Designing a nanobody against an integrase domain from Chloroflexota

An arginine sits on a loop at the end of a strand, close to helices rich in aromatic side chains. That is our site on the target, an integrase SAM-like N-terminal domain-containing protein from Chloroflexota. Every structure and binding effect here is a computed prediction and may be mistaken.

The target: MLYHQVVRPNRKMQNEVFCFITALRGNLTPEAVEQYSQQAFEFAKQHKKTSRISTRATAIIAYPLIITESIPPDALKFITKKYKPSHWGSYEFPVVMELSTQKLHFRKSTPIWGAAYYGMIRKQATQYFGIK

The starting nanobody: QVQLQESGGGSVQAGGSLKLSCAASGRTFSDYAMGWFRQAPGQDREFVATISSDGNPYYADSVKGRFTISRDNAKNTGYLQMNSLKPEDTAVYYCAASRFLFNSPEKIYQYWGQGTQVTVSS

This is the structural model for those sequences.
């Protein structure tokens, strides 16, 4: 089961924003980041409400978020610099929440609207990591 | 890495019950979400049920109300209680585990058991 939230813009442009959240204990690897991000984007494609994505005016925007205690250097470099998925008219913006530093990690060009996620992040971190 | 072994399969008449077990070894089971999948001859592998690392279940529509997924993290074991079995439930059943603790779609399972046969005769 995927956990996500859809946000619609209030302009004549239609963007379907999908927010995905999970957690992983132990060492987060570049492979795990890629796997979750690609599967989240594929889910968003299969569950979009528009029939087609043909222009910038109609886009799927996926924010796959992984909560973890700490991010190893190779996974950090992967998510911030090396992983650059390309999709025609749609966007895949993976994010890692590192609890040990309370930092979000993502590629520099990612348009983050952090306030929308913090409540869900706190709830899931409490539930899966025992943070009080 | 984790290793998974299913048990509890067998033959039963329609309307009967079976309980499958999935024993995990190698790593702490609470570091994983767990799922059950099945594959009938000539068909693609089909999602049956998943349970998050902290015990939140989710079911395929075809088994909802008849099957119950559970886990005992202290024993490193997952379970699938199958009630009101139908001939359509005949398949090889696979236990699977995912490093993603919740929201683990069917294609994000990294570890798989060898499968156990379930046969439901009419």
């Amino acid at each position: 089961m995927l956990y996500h939230q859809v946000v619609r813009p209030n302009r004549k442009m239609q963007n379907e924003v999908f927010c995905f959240i999970t957690a992983l204990r132990g060492n987060l690897t570049p492979e795990a980041v890629e796997q979750y991000s690609q599967q989240a984007f594929e889910f968003a494609k299969q569950h979009k409400k528009t029939s087609r994505i043909s222009t910038r005016a109609t886009a799927i925007i996926a924010y796959p978020l992984i909560i973890t205690e700490s991010i190893p250097p190779d996974a950090l470099k992967f998510i911030t610099k090396k992983y650059k998925p390309s999709h025609w008219g749609s966007y895949e913006f993976p994010v890692v929440m590192e609890l040990s530093t309370q930092k979000l990690h993502f590629r520099k060009s990612t348009p983050i609207w952090g306030a929308a996620y913090y409540g869900m992040i706190r709830k899931q971190a409490t539930q899966y990591f025992g943070i009080k | 890495q984790v290793q998974l072994q299913e048990s509890g399969g067998g033959s039963v008449q329609a309307g009967g019950s079976l309980k499958l077990s999935c024993a995990a070894s190698g790593r702490t089971f609470s570091d994983y979400a767990m799922g059950w999948f099945r594959q009938a001859p000539g068909q693609d592998r089909e999602f049956v049920a998943t349970i998050s690392s902290d015990g939140n279940p989710y079911y395929a529509d075809s088994v909802k109300g008849r099957f119950t997924i559970s886990r005992d993290n202290a024993k490193n074991t997952g379970y699938l209680q199958m009630n009101s079995l139908k001939p359509e439930d005949t398949a090889v059943y696979y236990c699977a585990a995912s490093r993603f603790l919740f929201n683990s779609p069917e294609k994000i399972y990294q570890y798989w058991g060898q499968g156990t046969q379930v046969t439901v005769s009419s």

Numbering runs sequentially along each chain, with no antibody scheme. The nanobody, our binder, starts out touching the target mainly through CDR3, with help from CDR1 and CDR2. Each mutant is built on the running best and compared with it.

1. In the binder's CDR3, Leu101 lies against the target's Ala23, Arg25 and Tyr128, and Pro105 against Gln39. Is Leu101Glu + Pro105Phe likely to make the binder stickier? Yes, likely stickier, and both replacements carry forward. Glu101 keeps a backbone pairing with Ala23 and forms a salt bridge with Arg25, while Phe105 packs against Phe20, Tyr36, Gln39, Ala40 and Phe43. Nearby contacts shift too: the binder's Asp54 now bridges to Arg25, and its Ser30 lets go. Charge pairing and aromatic burial could both help, and we cannot divide the credit.

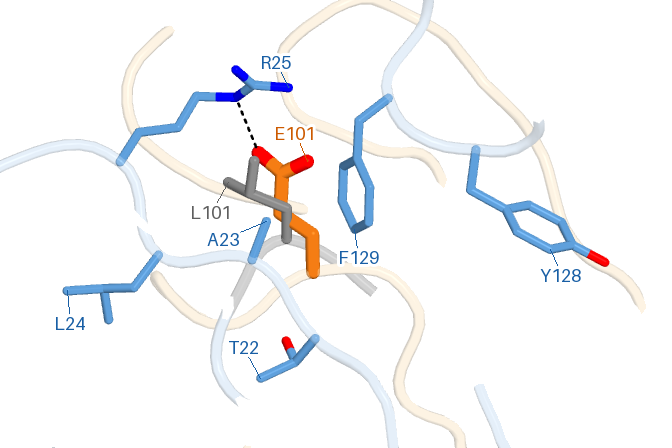
Leu101Glu is shown near the target's Ala23, Arg25 and Tyr128, with the old side chain gray, the new one orange and target residues blue. These views use one predicted model apiece and draw its polar contacts as dashes; some don't hold up in repeat predictions, and the text doesn't count them.

2. Phe100 in CDR3 rests on the target's Leu24, Ala32 and Tyr36. What's the verdict on Phe100Leu? Unfavourable, with much weaker predicted binding. The mutant cannot be placed reliably on the target, so we have no new contacts to read. In this setting, a smaller side chain may leave the hydrophobic patch underfilled.

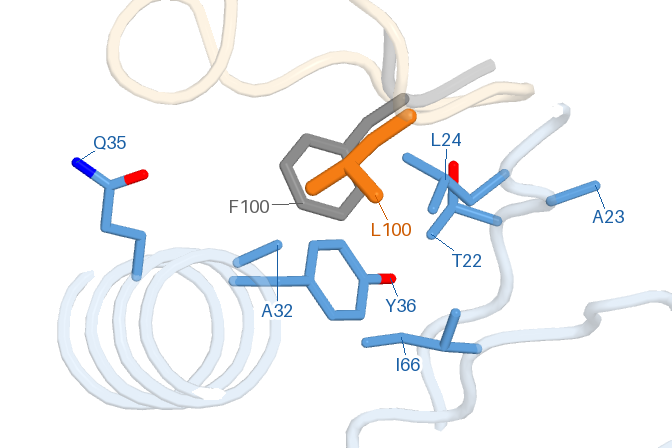
Phe100Leu is shown with the target's Leu24, Ala32 and Tyr36.

3. Asn56 in CDR2 hydrogen-bonds to the backbone of the target's Tyr128. True or false: Asn56Ser would outperform the running best? False, the two are predicted to roughly tie, and Asn56 stays. Serine makes no lasting contact, which suggests that the lost hydrogen bond is worth little.

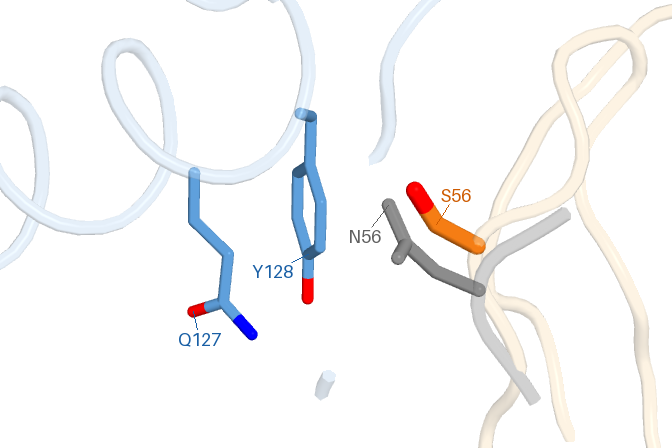
Asn56Ser is shown beside the target's Gln127 and Tyr128.

4. Ile108 in CDR3 leans on Gln35, Tyr36 and Gln39 of a target helix. Is Ile108Leu likely to make the binder stickier? Yes, likely stickier, and it joins the running best. Leucine touches the same residues, and the binder's Asn103 loses a hydrogen bond to Thr22, so the contacts do not explain the gain. Perhaps branching farther from the backbone fits the helix surface better.

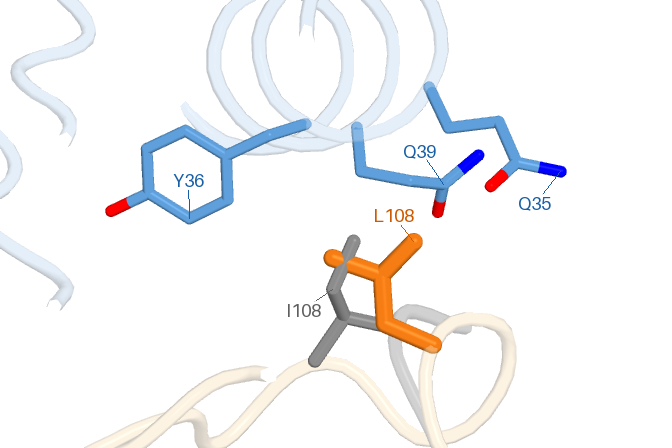
Ile108Leu is shown against the target's Gln35, Tyr36 and Gln39.

5. Back to the binder's Phe100, still on the target's Leu24, Ala32 and Tyr36. What's the verdict on Phe100Val? Strongly unfavourable, with far weaker binding expected. No dependable arrangement of the complex emerges. Valine is hydrophobic but short, and probably cannot reach across the patch.

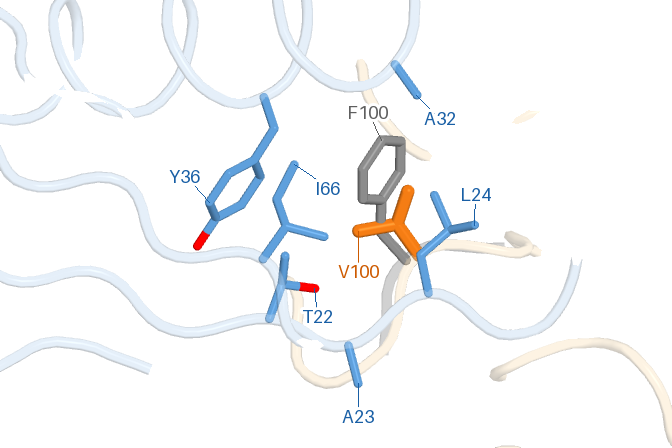
Phe100Val, laid onto the earlier design's pose, is shown with the target's Leu24, Ala32 and Tyr36.

6. Tyr58 in CDR2 touches the target's Met1, while Phe100 covers Leu24, Ala32 and Tyr36. True or false: Tyr58Gly + Phe100Val would outperform the running best? False, it is predicted to underperform badly. Again the binding pose is uncertain. The valine does comparable harm alone, so we learn little about removing the tyrosine ring.

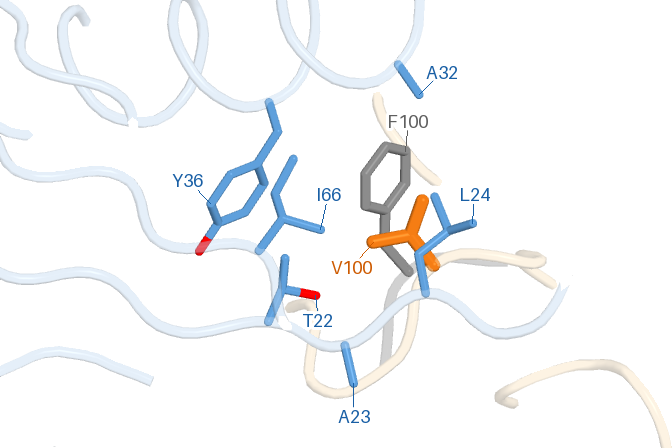
Phe100Val from this pair, laid onto the earlier design's pose, is shown near the target's Leu24, Ala32 and Tyr36.

7. In CDR3, Arg99 packs on the target's Leu24 and hydrogen-bonds to the Asn27 backbone, Phe100 holds its patch, and Lys107 lies along Gln39. Is Arg99Ala + Phe100Met + Lys107Asn likely to make the binder stickier? No, likely less sticky. Methionine retains Ala32 and Tyr36 but loses Leu24, while Ala99 and Asn107 only graze the target. The binder's Glu101 also stops packing on Ala23. Thinner packing is a plausible cause, though no single replacement can be blamed.

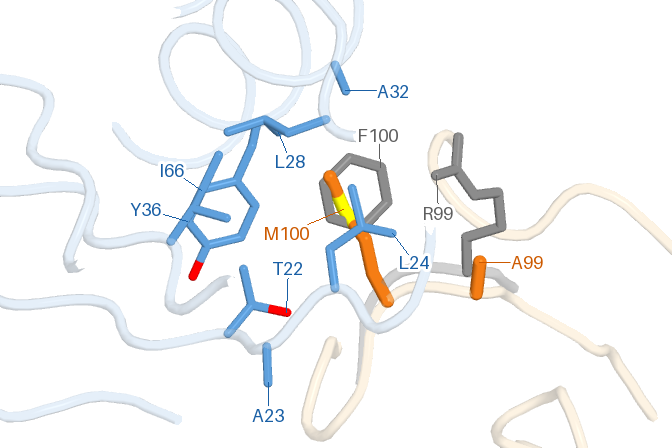
Phe100Met and Arg99Ala are shown with the target's Ala23, Leu24, Ala32 and Tyr36.

8. The binder's Phe102, in CDR3, pairs backbones with the target's Met1 and packs on Met1, Tyr128 and Phe129. Tyr58 also touches Met1, and Arg99 contacts Leu24 and Asn27. What's the verdict on Tyr58Trp + Arg99Ser + Phe102Val? Unfavourable, with a large predicted loss. Trp58 still meets Met1, but Ser99 hardly reaches the target. Val102 keeps the aromatic neighbours while losing both the packing and the pairing with Met1. The losses at 99 and 102 may each matter.

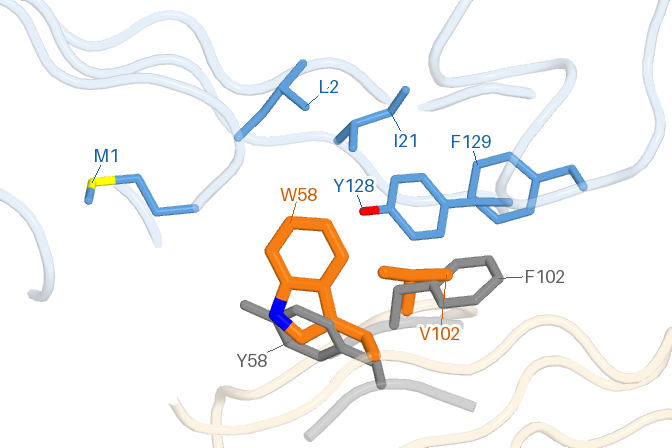
Phe102Val and Tyr58Trp are shown with the target's Met1, Tyr128 and Phe129.

9. The binder's Glu101 makes hydrogen bonds with the target's Thr22 and Ala23, and a salt bridge with Arg25. True or false: Glu101Arg would outperform the running best? False, it is expected to fall far short. We get no trustworthy pose. Reversing the charge presumably turns attraction to Arg25 into repulsion, and adds bulk as well.

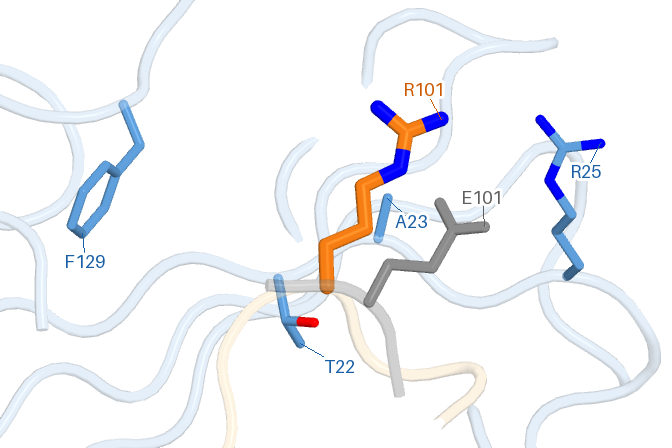
Glu101Arg is shown near the target's Thr22, Ala23 and Arg25.

10. Glu106 in CDR3 has no stable contact with the target. Is Glu106Pro likely to make the binder stickier? No, likely about unchanged, so it is not adopted here. Proline makes no stable contact either. The loop apparently tolerates both the lost charge and a more restricted backbone.

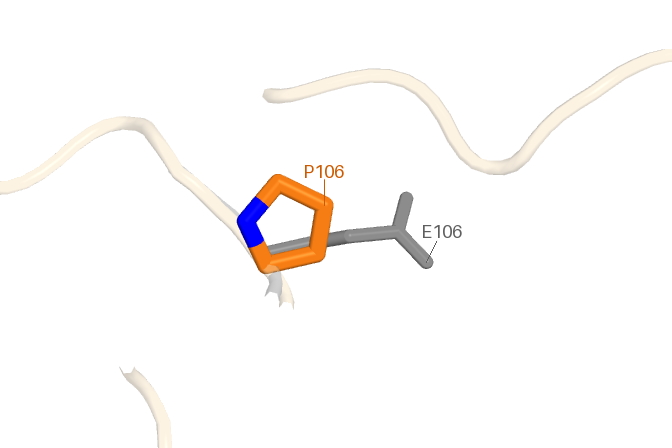
Glu106Pro is shown with no target residue close enough to draw.

11. The binder's Phe102 sits among the target's Met1, Tyr128 and Phe129. What's the verdict on Phe102Tyr? Neutral, with predicted binding much the same, and phenylalanine stays. Tyrosine keeps the backbone pairing and the packing on Met1 and Phe129, but loses Tyr128. The ring seems to do the work, and the hydroxyl brings no evident benefit.

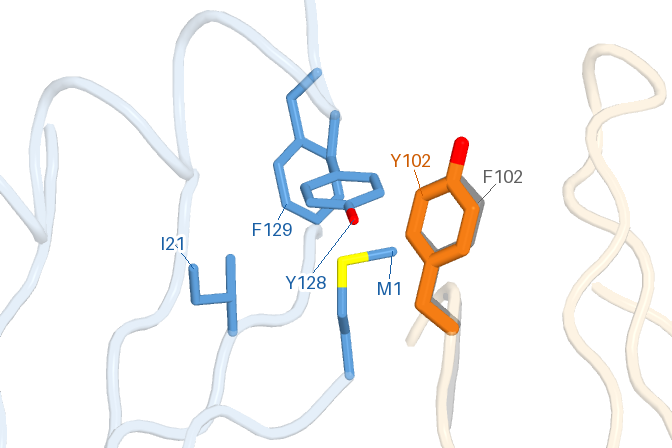
Phe102Tyr is shown among the target's Met1, Tyr128 and Phe129.

12. The binder's Leu108 covers Gln35, Tyr36 and Gln39 on the target helix. True or false: Leu108Asp would outperform the running best? False, it is predicted to do much worse. Aspartate hydrogen-bonds to Gln35 but gives up the packing, and the binder's Phe100 picks up a contact with Thr22. These gains probably cannot repay the lost nonpolar cover and the cost of stripping water from a charge.

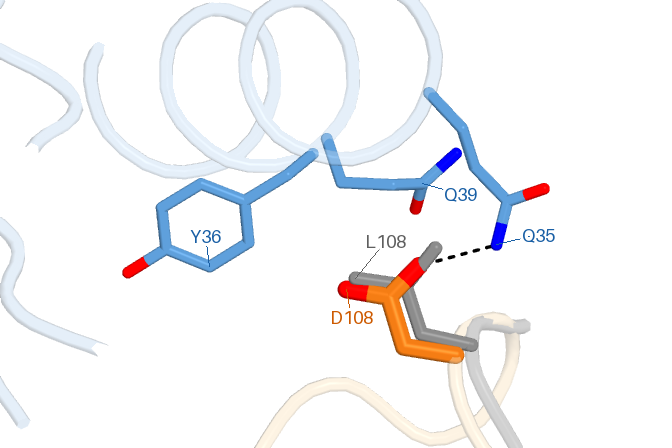
Leu108Asp is shown beside the target's Gln35, Tyr36 and Gln39.

13. Consider the binder's Glu101 again, bonded to the target's Thr22, Ala23 and Arg25. Is Glu101Phe likely to make the binder stickier? No, likely far less sticky. The mutant finds no convincing position on the target. A ring cannot form the salt bridge, and since the starting leucine is accommodated here, its rigid bulk may be an added problem.

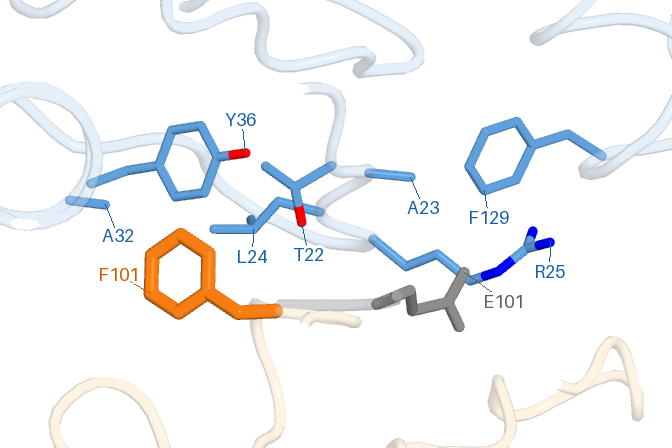
Glu101Phe, laid onto the earlier design's pose, is shown near the target's Thr22, Ala23 and Arg25.

14. The binder's Lys107 lies along the target's Gln39. What's the verdict on Lys107Tyr? Unfavourable, with sharply weaker modelled binding and no reliable pose. So modest a contact does not explain so large a loss. The ring may crowd the helix or disturb the shape of CDR3.

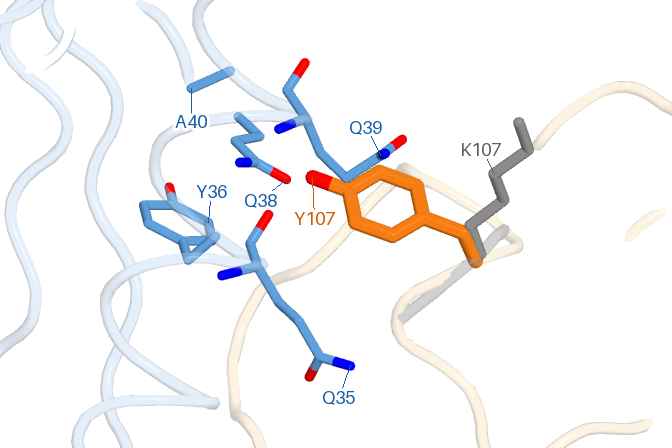
Lys107Tyr, laid onto the earlier design's pose, is shown by the target's Gln35, Gln38 and Gln39.

15. The binder's Asn56 still reaches the backbone of the target's Tyr128. True or false: Asn56Phe would outperform the running best? False, a near tie is predicted, and asparagine remains. Phenylalanine trades the hydrogen bond for packing on Gln127 and Tyr128. With asparagine, serine and phenylalanine faring alike, this position seems to contribute little.

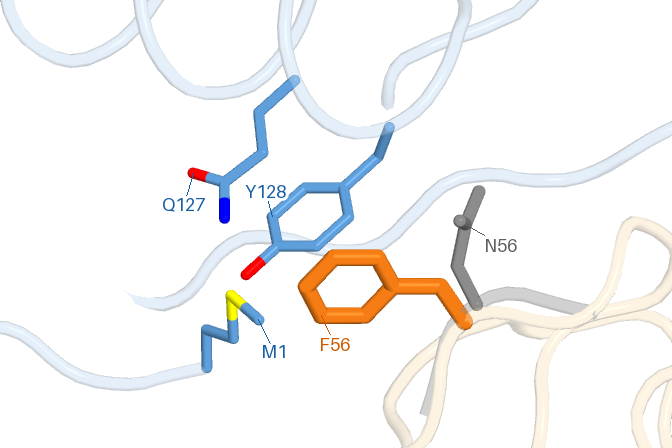
Asn56Phe is shown with the target's Met1, Gln127 and Tyr128.

16. Ser53 in CDR2 hydrogen-bonds to the target's Arg25, Phe100 rests on Leu24, Ala32 and Tyr36, and Glu106 has no lasting partner. Is Ser53Gln + Phe100Leu + Glu106Pro likely to make the binder stickier? Yes, likely stickier, and all three carry forward. Gln53 packs along Arg25, Leu100 keeps only Leu24, and Pro106 stays clear. Recall that, singly, the leucine is predicted to be very harmful and the proline neutral. Gln53, a stiffer loop or the Leu108 acquired since the second mutant may change what position 100 needs, but the contacts do not settle it.

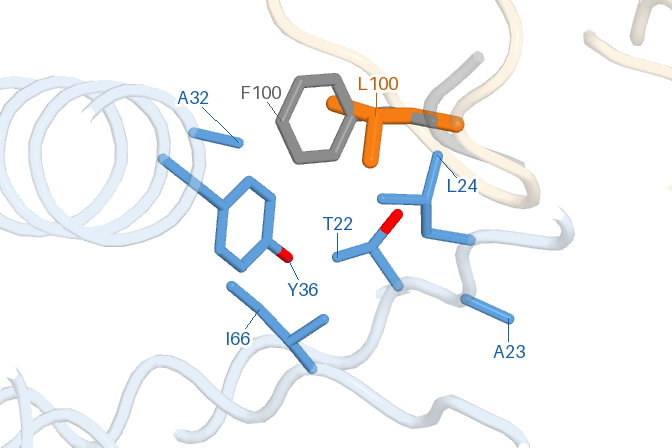
Phe100Leu from this trio is shown with the target's Leu24, Ala32 and Tyr36.

17. The binder's Leu100 now touches the target's Leu24, Glu101 holds Thr22, Ala23 and Arg25, and Lys107 meets Gln39. What's the verdict on Leu100Gln + Glu101Trp + Lys107Leu? Unfavourable, with far weaker binding predicted. No credible pose remains. Losing the salt bridge to a bulky ring echoes Glu101Phe, but a polar group beside Leu24 or the missing lysine could also contribute.

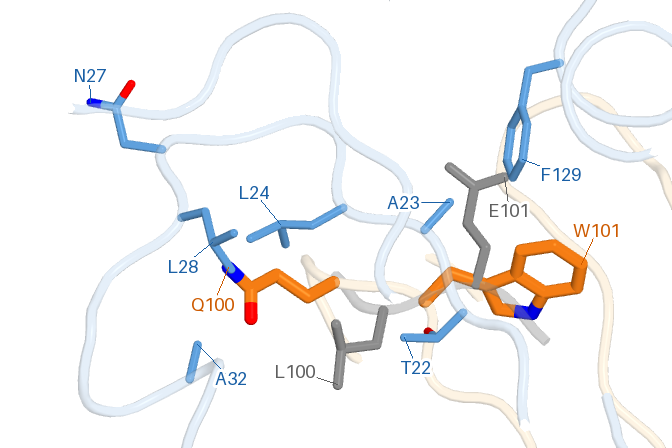
Glu101Trp and Leu100Gln, laid onto the earlier design's pose, are shown near the target's Thr22, Ala23 and Leu24.

The overall best is the sixteenth mutant, which differs from the start by Ser53Gln + Phe100Leu + Leu101Glu + Pro105Phe + Glu106Pro + Ile108Leu. It is predicted to bind far better than the starting nanobody, with a confidently modelled interface.

Its sequence: QVQLQESGGGSVQAGGSLKLSCAASGRTFSDYAMGWFRQAPGQDREFVATISQDGNPYYADSVKGRFTISRDNAKNTGYLQMNSLKPEDTAVYYCAASRLEFNSFPKLYQYWGQGTQVTVSS

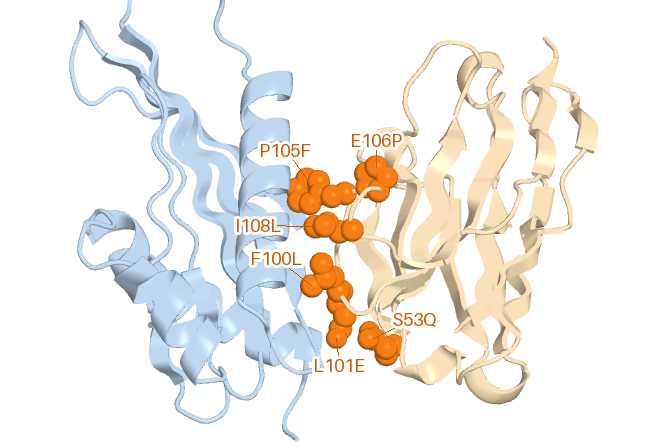
The whole final complex is shown with the target pale blue, the binder pale orange and the side chains that differ from the start as orange spheres.

So what does this target want from a binder? The predictions favour a CDR3 that pairs with the backbone at the target's Ala23 and Met1, and acidic side chains around Arg25, supplied by the binder's Glu101 and Asp54 with Gln53 packed alongside. They favour a ring at binder position 102, either phenylalanine or tyrosine, against Met1 and Phe129, and leucine at 108 over Gln35, Tyr36 and Gln39. The binder's Phe105 provides broad packing among Phe20, Tyr36 and Phe43, though it is never tested alone.

Binder position 100 appears to need a sizeable hydrophobic side chain on the target's Leu24, with leucine succeeding only in the final combination. Positions 56 and 106 look permissive, while Arg99 and Lys107 are safest left in place. The predictions argue against a positive charge or a bulky ring at 101, valine at 100, tyrosine at 107 and aspartate at 108.